User: The target is a two-component sensor histidine kinase from Cyanophyceae, possibly just one domain of it.

Target sequence: MSRFLYETSISYKGYLIIPFLLARMGGQMIYSYALLAEEGYKNDLHKAINPSEICSNNLKEMIKIAQQHINEQEKSSDLEKNDYFEERYTYQNNLIIIHQEYQKCFYDHYPPNELRNIAAPTLFLDANDCMNWIQQKLSRHQVKWA

Starting antibody Fv: VH: DVQLQESGPSLVKPSQTLSLTCSVTGDSIDSDAWSWIRKFPGNRLEYMGYVLSSGYTYYNPSLKSRISITRDTSKNQYYLDLNSVTTEDTATYYCANFVLEYWGQGTLVTVSA VL: DIVLTQSPATLSVTPGNSVSLSCRASQSVNNFFHWYQQKSHESPRLLIKAASERASGIPSRFSGSGSGTDFTLSINSVETEDFGMYFCQQGRRTPLTFGGGTKLEIK

Folding the sequences together gives this model.
Amino acid sequence: MSRFLYETSISYKGYLIIPFLLARMGGQMIYSYALLAEEGYKNDLHKAINPSEICSNNLKEMIKIAQQHINEQEKSSDLEKNDYFEERYTYQNNLIIIHQEYQKCFYDHYPPNELRNIAAPTLFLDANDCMNWIQQKLSRHQVKWA
Amino acid sequence: DVQLQESGPSLVKPSQTLSLTCSVTGDSIDSDAWSWIRKFPGNRLEYMGYVLSSGYTYYNPSLKSRISITRDTSKNQYYLDLNSVTTEDTATYYCANFVLEYWGQGTLVTVSA
Amino acid sequence: DIVLTQSPATLSVTPGNSVSLSCRASQSVNNFFHWYQQKSHESPRLLIKAASERASGIPSRFSGSGSGTDFTLSINSVETEDFGMYFCQQGRRTPLTFGGGTKLEIK
């Protein structure tokens, strides 16, 4: 597997469904997925890797399989406020999820190959400030490689 | 040309940990997912689990929490640890890539007092 | 777990004749289905991938067919080098599972 396909992720009933390429067999791609849960570690499916245990060679089918597994967990209709993952961006294959509360903004940051949350070091005034900070941080690290 | 080779002890005592190494040549272990499979006397094959290049693992529930698969990119190796073995763990152990196209030669591990 | 049931357990054949080996899955595996050969003291060798695609270097006398739950490996004009064990394997659902094998032996 090379990285999580954050750009193809789908927010669904309080989860973020994140596909990834598990393997290739000849010309066929074999997909899997990971989940992030808005409740974090209080949810047993947070950071779970393919809890449905089904692989697919079709990305749309993989997403449907993930959605069906989430539906089987029942009671999720109480999570109608499903905007926790709505404001998200990708940058250099990183995932950045923006959270706005009252007059403050912060982010979650997941690197390309790992579901390790590198949380924001401070609160920001708005989403633009969040994105500027993280983009500069990633660009500054890239320059040091040269 | 990817090649895999298992190494480790051929005899392990009950209750000990069975530890095996798979050495991969011809490609980086970061380019694929890597598996362990075992074959019992009587020709029954069992898939044990895999490790992704990210370090995430899948383990067959039949092995409960006894199994651990880890990797070392600097050595281009990945490893099997099977804890608390019994005579029922006597088998030929194979390493392979995820799609089971490339297999090691296999190593017979006997669990005996 | 998906159970793969191979039949027959043993198949005796005279070289030059053709045979078919069967494998049935307990639930659909689509085409995430593969065939392996294993001779004595050797590692498994991939023969057919994705139900019907021959792996690199596999002679054309081997062919695979089927989809979903019912799969067949056919060997046209069996040669003496073909005797050994044959296993089916599914990759649709973890844990990946194997059939119990079919022993192909000389009649």

What is the site like?

Expert: It combines strand residues, including target Phe20, Leu22 and Met25, with loops around Phe4, Glu53 and Asn113 and a helix bearing Glu61. Numbering is sequential along each chain rather than following an antibody scheme. All structures and outcomes here are computed predictions, untested by experiment.

User: Light-chain Asn31 grazes target Gln28 and Asn57. Does Asn31His raise, lower or preserve binding?

Expert: It lowers predicted binding sharply. Histidine finds no stable contact, and losing such faint contacts hardly explains so large a drop.

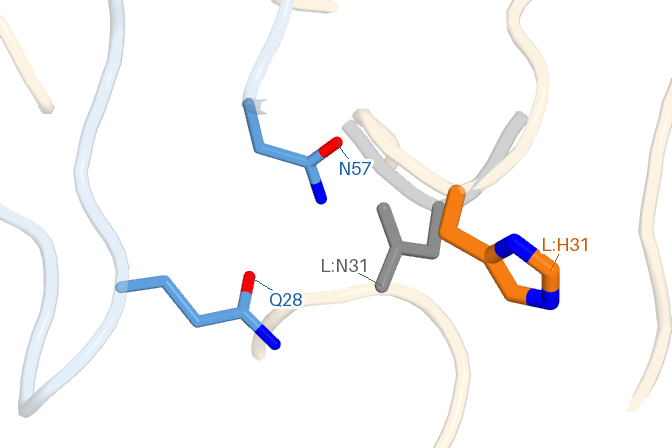
Light-chain Asn31His, with the old side chain gray, the new one orange, and target Gln28 and Asn57 blue. In every panel, a dashed line is a polar contact in that particular model; the text counts only contacts that most of the models share.

User: Heavy-chain Ala33 just brushes target Leu22. Ala33Gly: good idea or bad idea?

Expert: Bad idea; modelled binding drops steeply, and no reliable pose emerges. Glycine may make the loop too flexible.

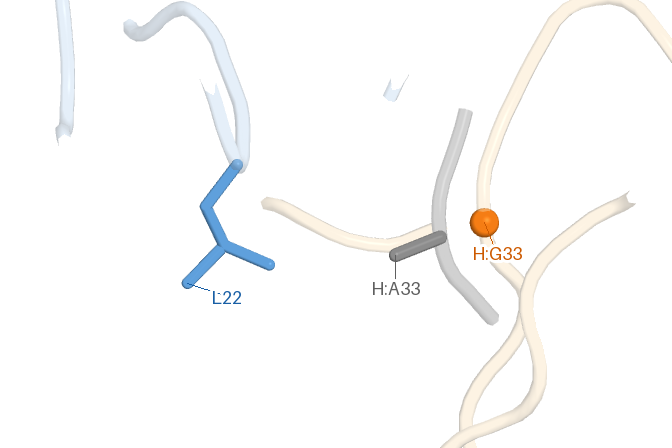
Heavy-chain Ala33Gly, laid onto the earlier design's pose, beside target Leu22.

User: Light-chain Arg93 rests against target Ile54. Would Arg93Met be an upgrade?

Expert: No, more of a wash in the predictions, so the start remains the running best. Methionine touches target Glu53 and Ile54, suggesting that a long side chain serves here without a charge.

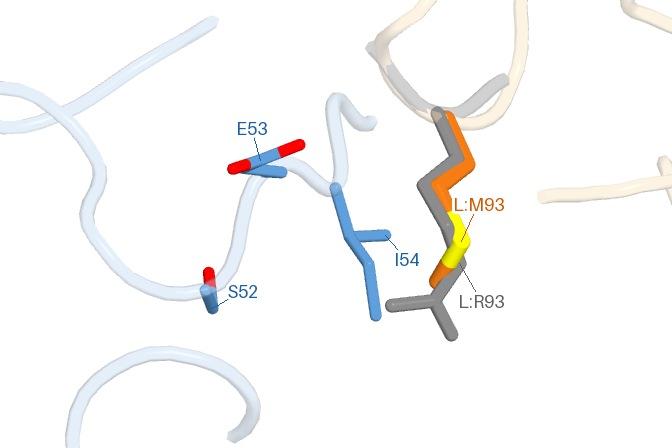
Light-chain Arg93Met with target Ser52, Glu53 and Ile54.

User: Heavy-chain Phe98 sits against target Leu22 and Ala23, and light-chain Arg93 against Ile54. What does heavy-chain Phe98Leu/light-chain Arg93Gly do to binding?

Expert: It lowers computed binding. Leucine keeps target Leu22 but loses Ala23, and glycine only skims Glu53 and Ile54, although heavy-chain Leu52 gains contact with Leu22. Thinner packing at either changed position could be responsible.

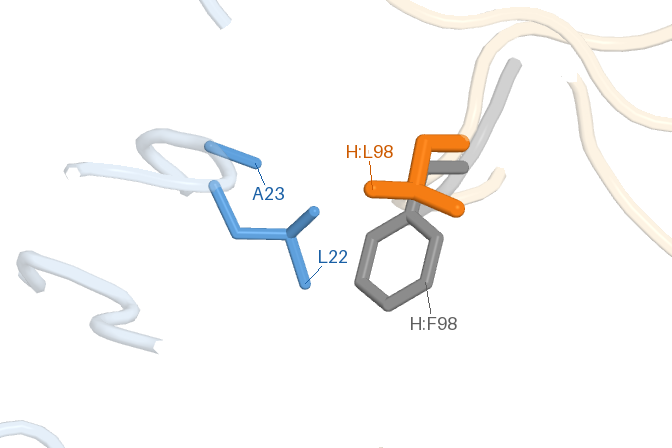
Heavy-chain Phe98Leu with target Leu22 and Ala23.

User: Heavy-chain Tyr50 lightly touches target Leu22. Is Tyr50Leu a good idea or a bad one?

Expert: A bad one; predicted binding falls a long way, with no dependable pose. The ring may support the shape of the antibody's binding surface.

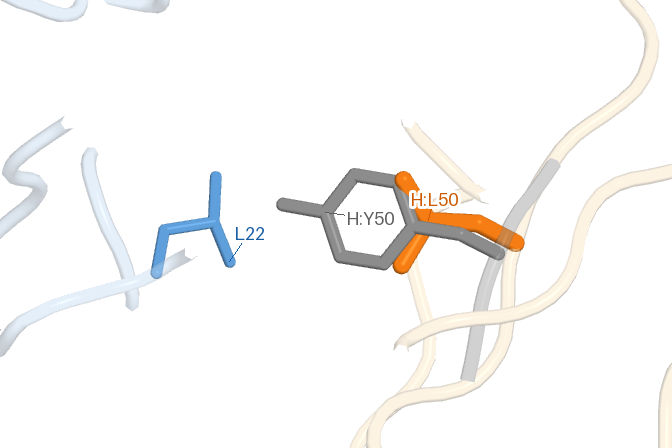
Heavy-chain Tyr50Leu beside target Leu22.

User: Heavy-chain Ser54 grazes target Met1 and Asn113, while light-chain Phe32 lies against Ile30, Cys55, Ser56 and Asn57. Suppose someone swaps in heavy-chain Ser54His/light-chain Phe32Gly. Is that an upgrade?

Expert: No, a predicted downgrade. Histidine settles against target Asn113 and heavy-chain Leu52 reaches Leu22, but glycine holds no lasting contact. Losing the ring is a plausible cause, though this design cannot separate the changes.

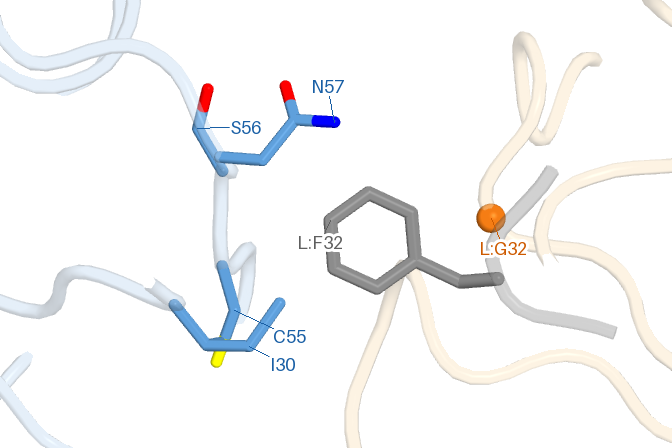
Light-chain Phe32Gly with target Ile30, Cys55, Ser56 and Asn57.

User: At that same patch, does light-chain Phe32Trp alone raise, lower or preserve binding?

Expert: It lowers modelled binding. Tryptophan retains target Ile30, Ser56 and Asn57 but loses Cys55, so the larger ring probably fits this loop less well.

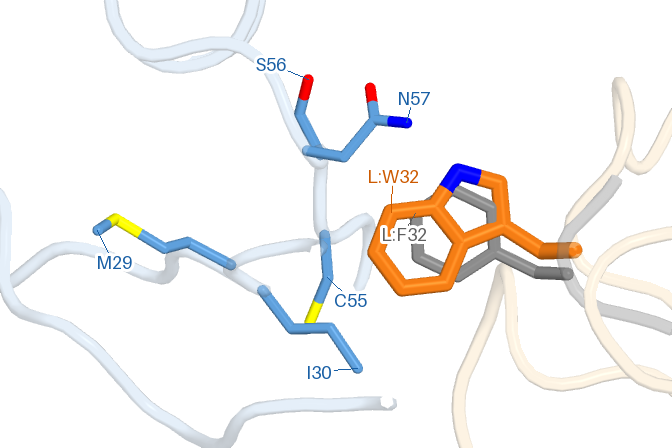
Light-chain Phe32Trp with target Met29, Ile30, Cys55, Ser56 and Asn57.

User: Heavy-chain Leu52 contacts target Met1 and Phe20. Light-chain Thr94 has a backbone-to-backbone hydrogen bond with target Glu53 and a further hydrogen bond to it. Heavy-chain Leu52Asn/light-chain Thr94Leu: good idea or bad?

Expert: Good idea; predicted affinity rises, and this becomes the running best. The new leucine keeps the backbone bond and trades the other for packing against Glu53, while asparagine only brushes target Phe20 and Leu22.

Heavy-chain Tyr50 now presses on target Leu22, and heavy-chain Ser54 bonds to the Asn113 backbone. Heavy-chain Ser53 loses its bond to target Met1, and light-chain Phe32 loses Ile30. The interface may settle more favorably overall, but neither change can take sole credit.

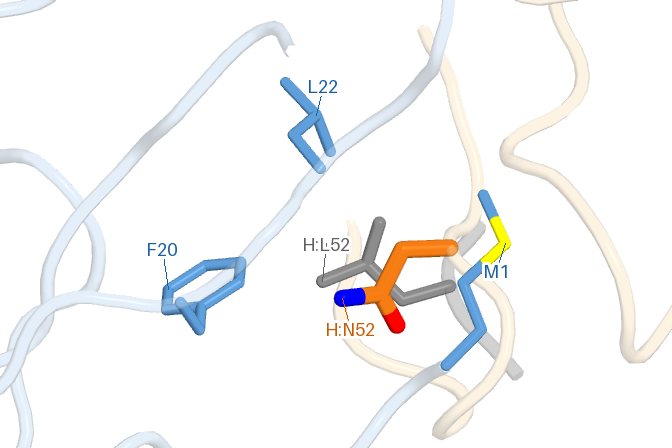
Heavy-chain Leu52Asn with target Met1, Phe20 and Leu22.

User: Light-chain Arg92 lies along target Ile54, hydrogen-bonds with the Cys55 backbone and forms a salt bridge with Glu61. Would Arg92Ala upgrade the running best?

Expert: No, it is a large computed downgrade, with no trustworthy pose. Alanine lacks the reach and charge that probably anchor this loop.

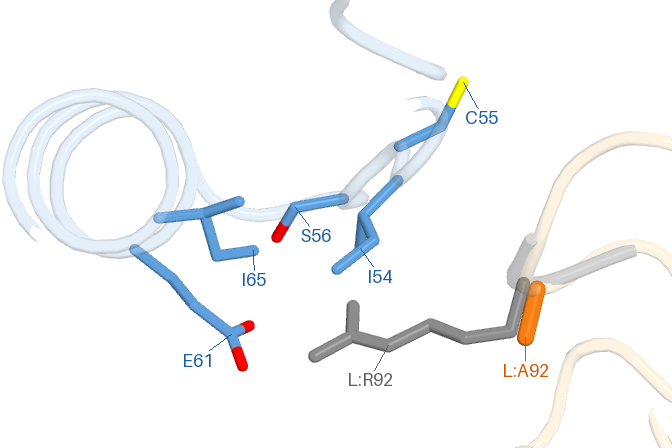
Light-chain Arg92Ala with target Ile54, Cys55, Ser56, Glu61 and Ile65.

User: Heavy-chain Val99 leans on target Met25. Does Val99Gly raise, lower or preserve binding?

Expert: It roughly preserves predicted binding and is not carried forward. Glycine scarcely reaches Met25, and light-chain Lys49 loses it. However, heavy-chain Glu101 picks up Met25 and bonds to the target Gly26 backbone, while heavy-chain Phe98 gains Ile30, which may compensate.

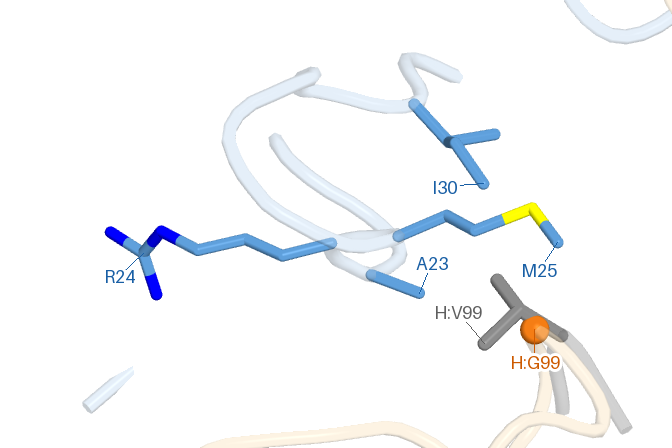
Heavy-chain Val99Gly with target Ala23, Arg24, Met25 and Ile30.

User: Heavy-chain Ser54 now hydrogen-bonds to the backbones of target Ser2 and Asn113, and heavy-chain Phe98 covers Leu22 and Ala23. Is Ser54His/Phe98Lys a good idea?

Expert: A bad idea; expected binding drops heavily, and the antibody cannot be placed with confidence. A charged lysine likely suits that nonpolar patch poorly, though histidine may contribute.

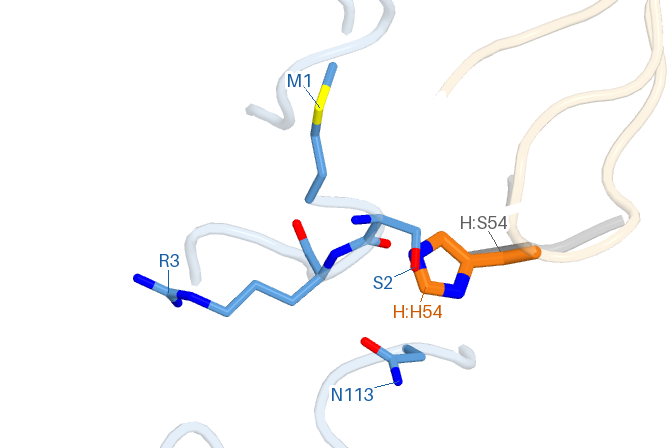
Heavy-chain Ser54His, laid onto the earlier design's pose, with target Met1, Ser2, Arg3 and Asn113.

User: Heavy-chain Tyr58 and Val99 rest on target Glu53 and Met25, respectively. Suppose Tyr58Arg/Val99Thr goes in. An upgrade?

Expert: No, a severe predicted downgrade. Arginine forms a salt bridge with Glu53 and bonds to the backbones of target Ile49 and Asn50. Threonine keeps Met25, joined by heavy-chain Glu101 and light-chain Leu46. Yet heavy-chain Tyr56 loses target Phe4 and its bond to Leu115, which may outweigh those gains. Either change could be the cause.

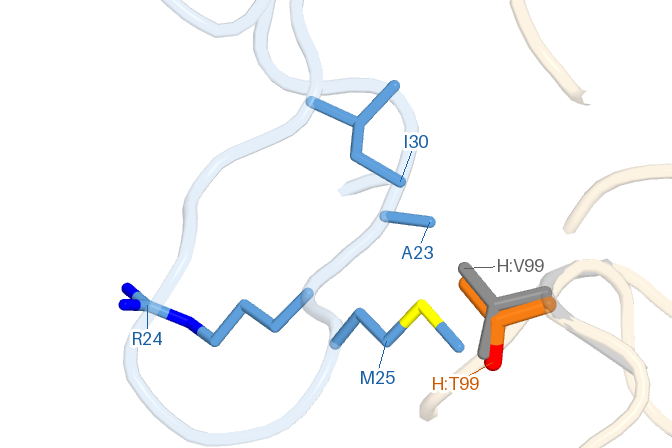
Heavy-chain Val99Thr with target Ala23, Arg24, Met25 and Ile30.

User: Heavy-chain Ser54Met replaces the serine bonded to target Ser2 and Asn113. Does it raise, lower or preserve binding?

Expert: It raises modelled binding, giving a new running best. Methionine nestles among target Ser2, Arg3, Phe4, Phe20 and Asn113. Flexible, nonpolar packing beside those aromatic rings seems worth more than serine's hydrogen bonds.

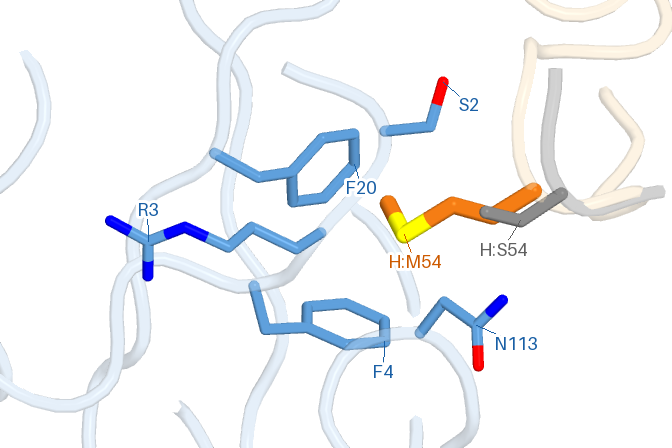
Heavy-chain Ser54Met with target Ser2, Arg3, Phe4, Phe20 and Asn113.

User: With methionine making those contacts, is heavy-chain Met54Trp a good idea or a bad one?

Expert: A bad one; computed binding drops. Tryptophan keeps target Ser2, Phe4 and Phe20 but loses Arg3 and Asn113, and heavy-chain Tyr58 comes off Glu53. The rigid ring probably adapts less well to this space.

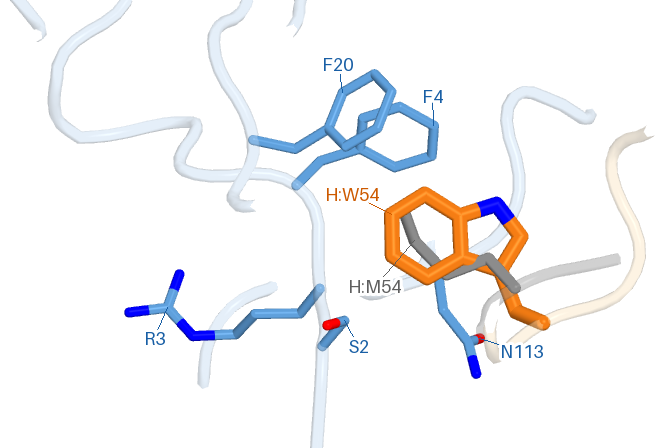
Heavy-chain Met54Trp with target Ser2, Arg3, Phe4, Phe20 and Asn113.

User: Heavy-chain Ala33 still only skims target Leu22. Would Ala33Tyr be an upgrade?

Expert: No, a major downgrade in predicted binding. Tyrosine reaches target Phe20 and Leu22, heavy-chain Asp30 gains Met1, and heavy-chain Met54 and Tyr56 gain Glu114. But heavy-chain Tyr50 loses target Leu22, and Met54 loses target Ser2 and Arg3, suggesting that the bulk displaces useful neighbors.

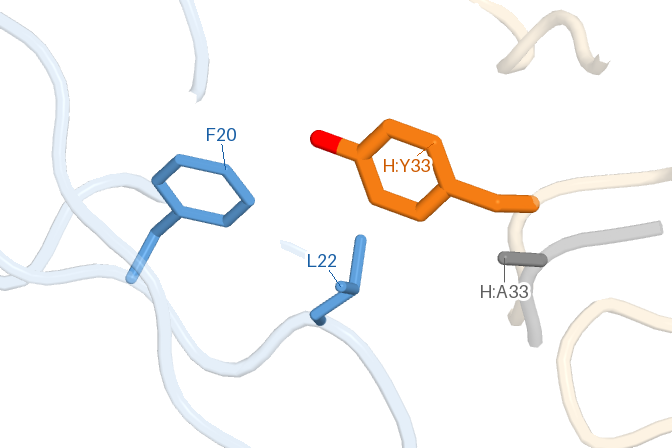
Heavy-chain Ala33Tyr with target Phe20 and Leu22.

User: Which design is best overall?

Expert: The one carrying heavy-chain Leu52Asn/Ser54Met and light-chain Thr94Leu. It is predicted to bind far better than the start, with a confidently modelled interface.

Final sequences: VH: DVQLQESGPSLVKPSQTLSLTCSVTGDSIDSDAWSWIRKFPGNRLEYMGYVNSMGYTYYNPSLKSRISITRDTSKNQYYLDLNSVTTEDTATYYCANFVLEYWGQGTLVTVSA VL: DIVLTQSPATLSVTPGNSVSLSCRASQSVNNFFHWYQQKSHESPRLLIKAASERASGIPSRFSGSGSGTDFTLSINSVETEDFGMYFCQQGRRLPLTFGGGTKLEIK

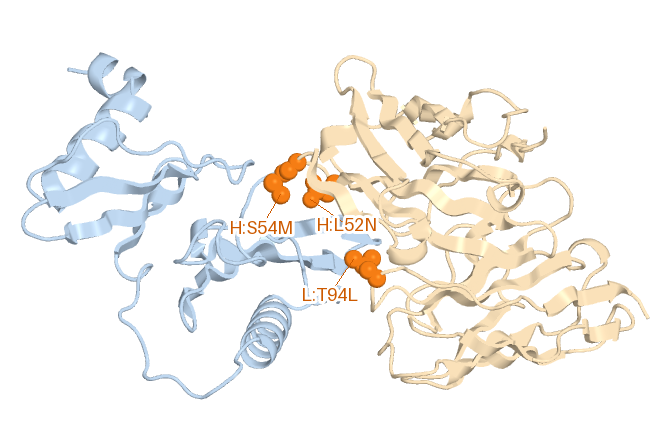
The final complex, with the target pale blue, the binder pale orange and side chains that differ from the start as orange spheres.

User: What does this target want from a binder?

Expert: On the heavy chain, the predictions favor flexible, nonpolar Met54 beside target Phe4 and Phe20, along with aromatic side chains: Tyr50 and Phe98 on target Leu22, Tyr56 on target Phe4 and Ile49, and Tyr58 on target Glu53. Of these rings, only Tyr50 is changed in isolation.

On the light chain, they favor long, positive Arg92 reaching target Glu61, and Phe32 against target Cys55 to Asn57. Light-chain Leu94, bonded through its backbone to target Glu53, is favored jointly with heavy-chain Asn52. Light-chain position 93 tolerates methionine, and heavy-chain 99 tolerates glycine.

The predictions argue against glycine or tyrosine at heavy-chain 33, leucine at heavy-chain 50, histidine at light-chain 31, alanine at light-chain 92, and tryptophan at heavy-chain 54 or light-chain 32. A side chain's fit with its neighbors appears to matter more than extra bulk or added contacts.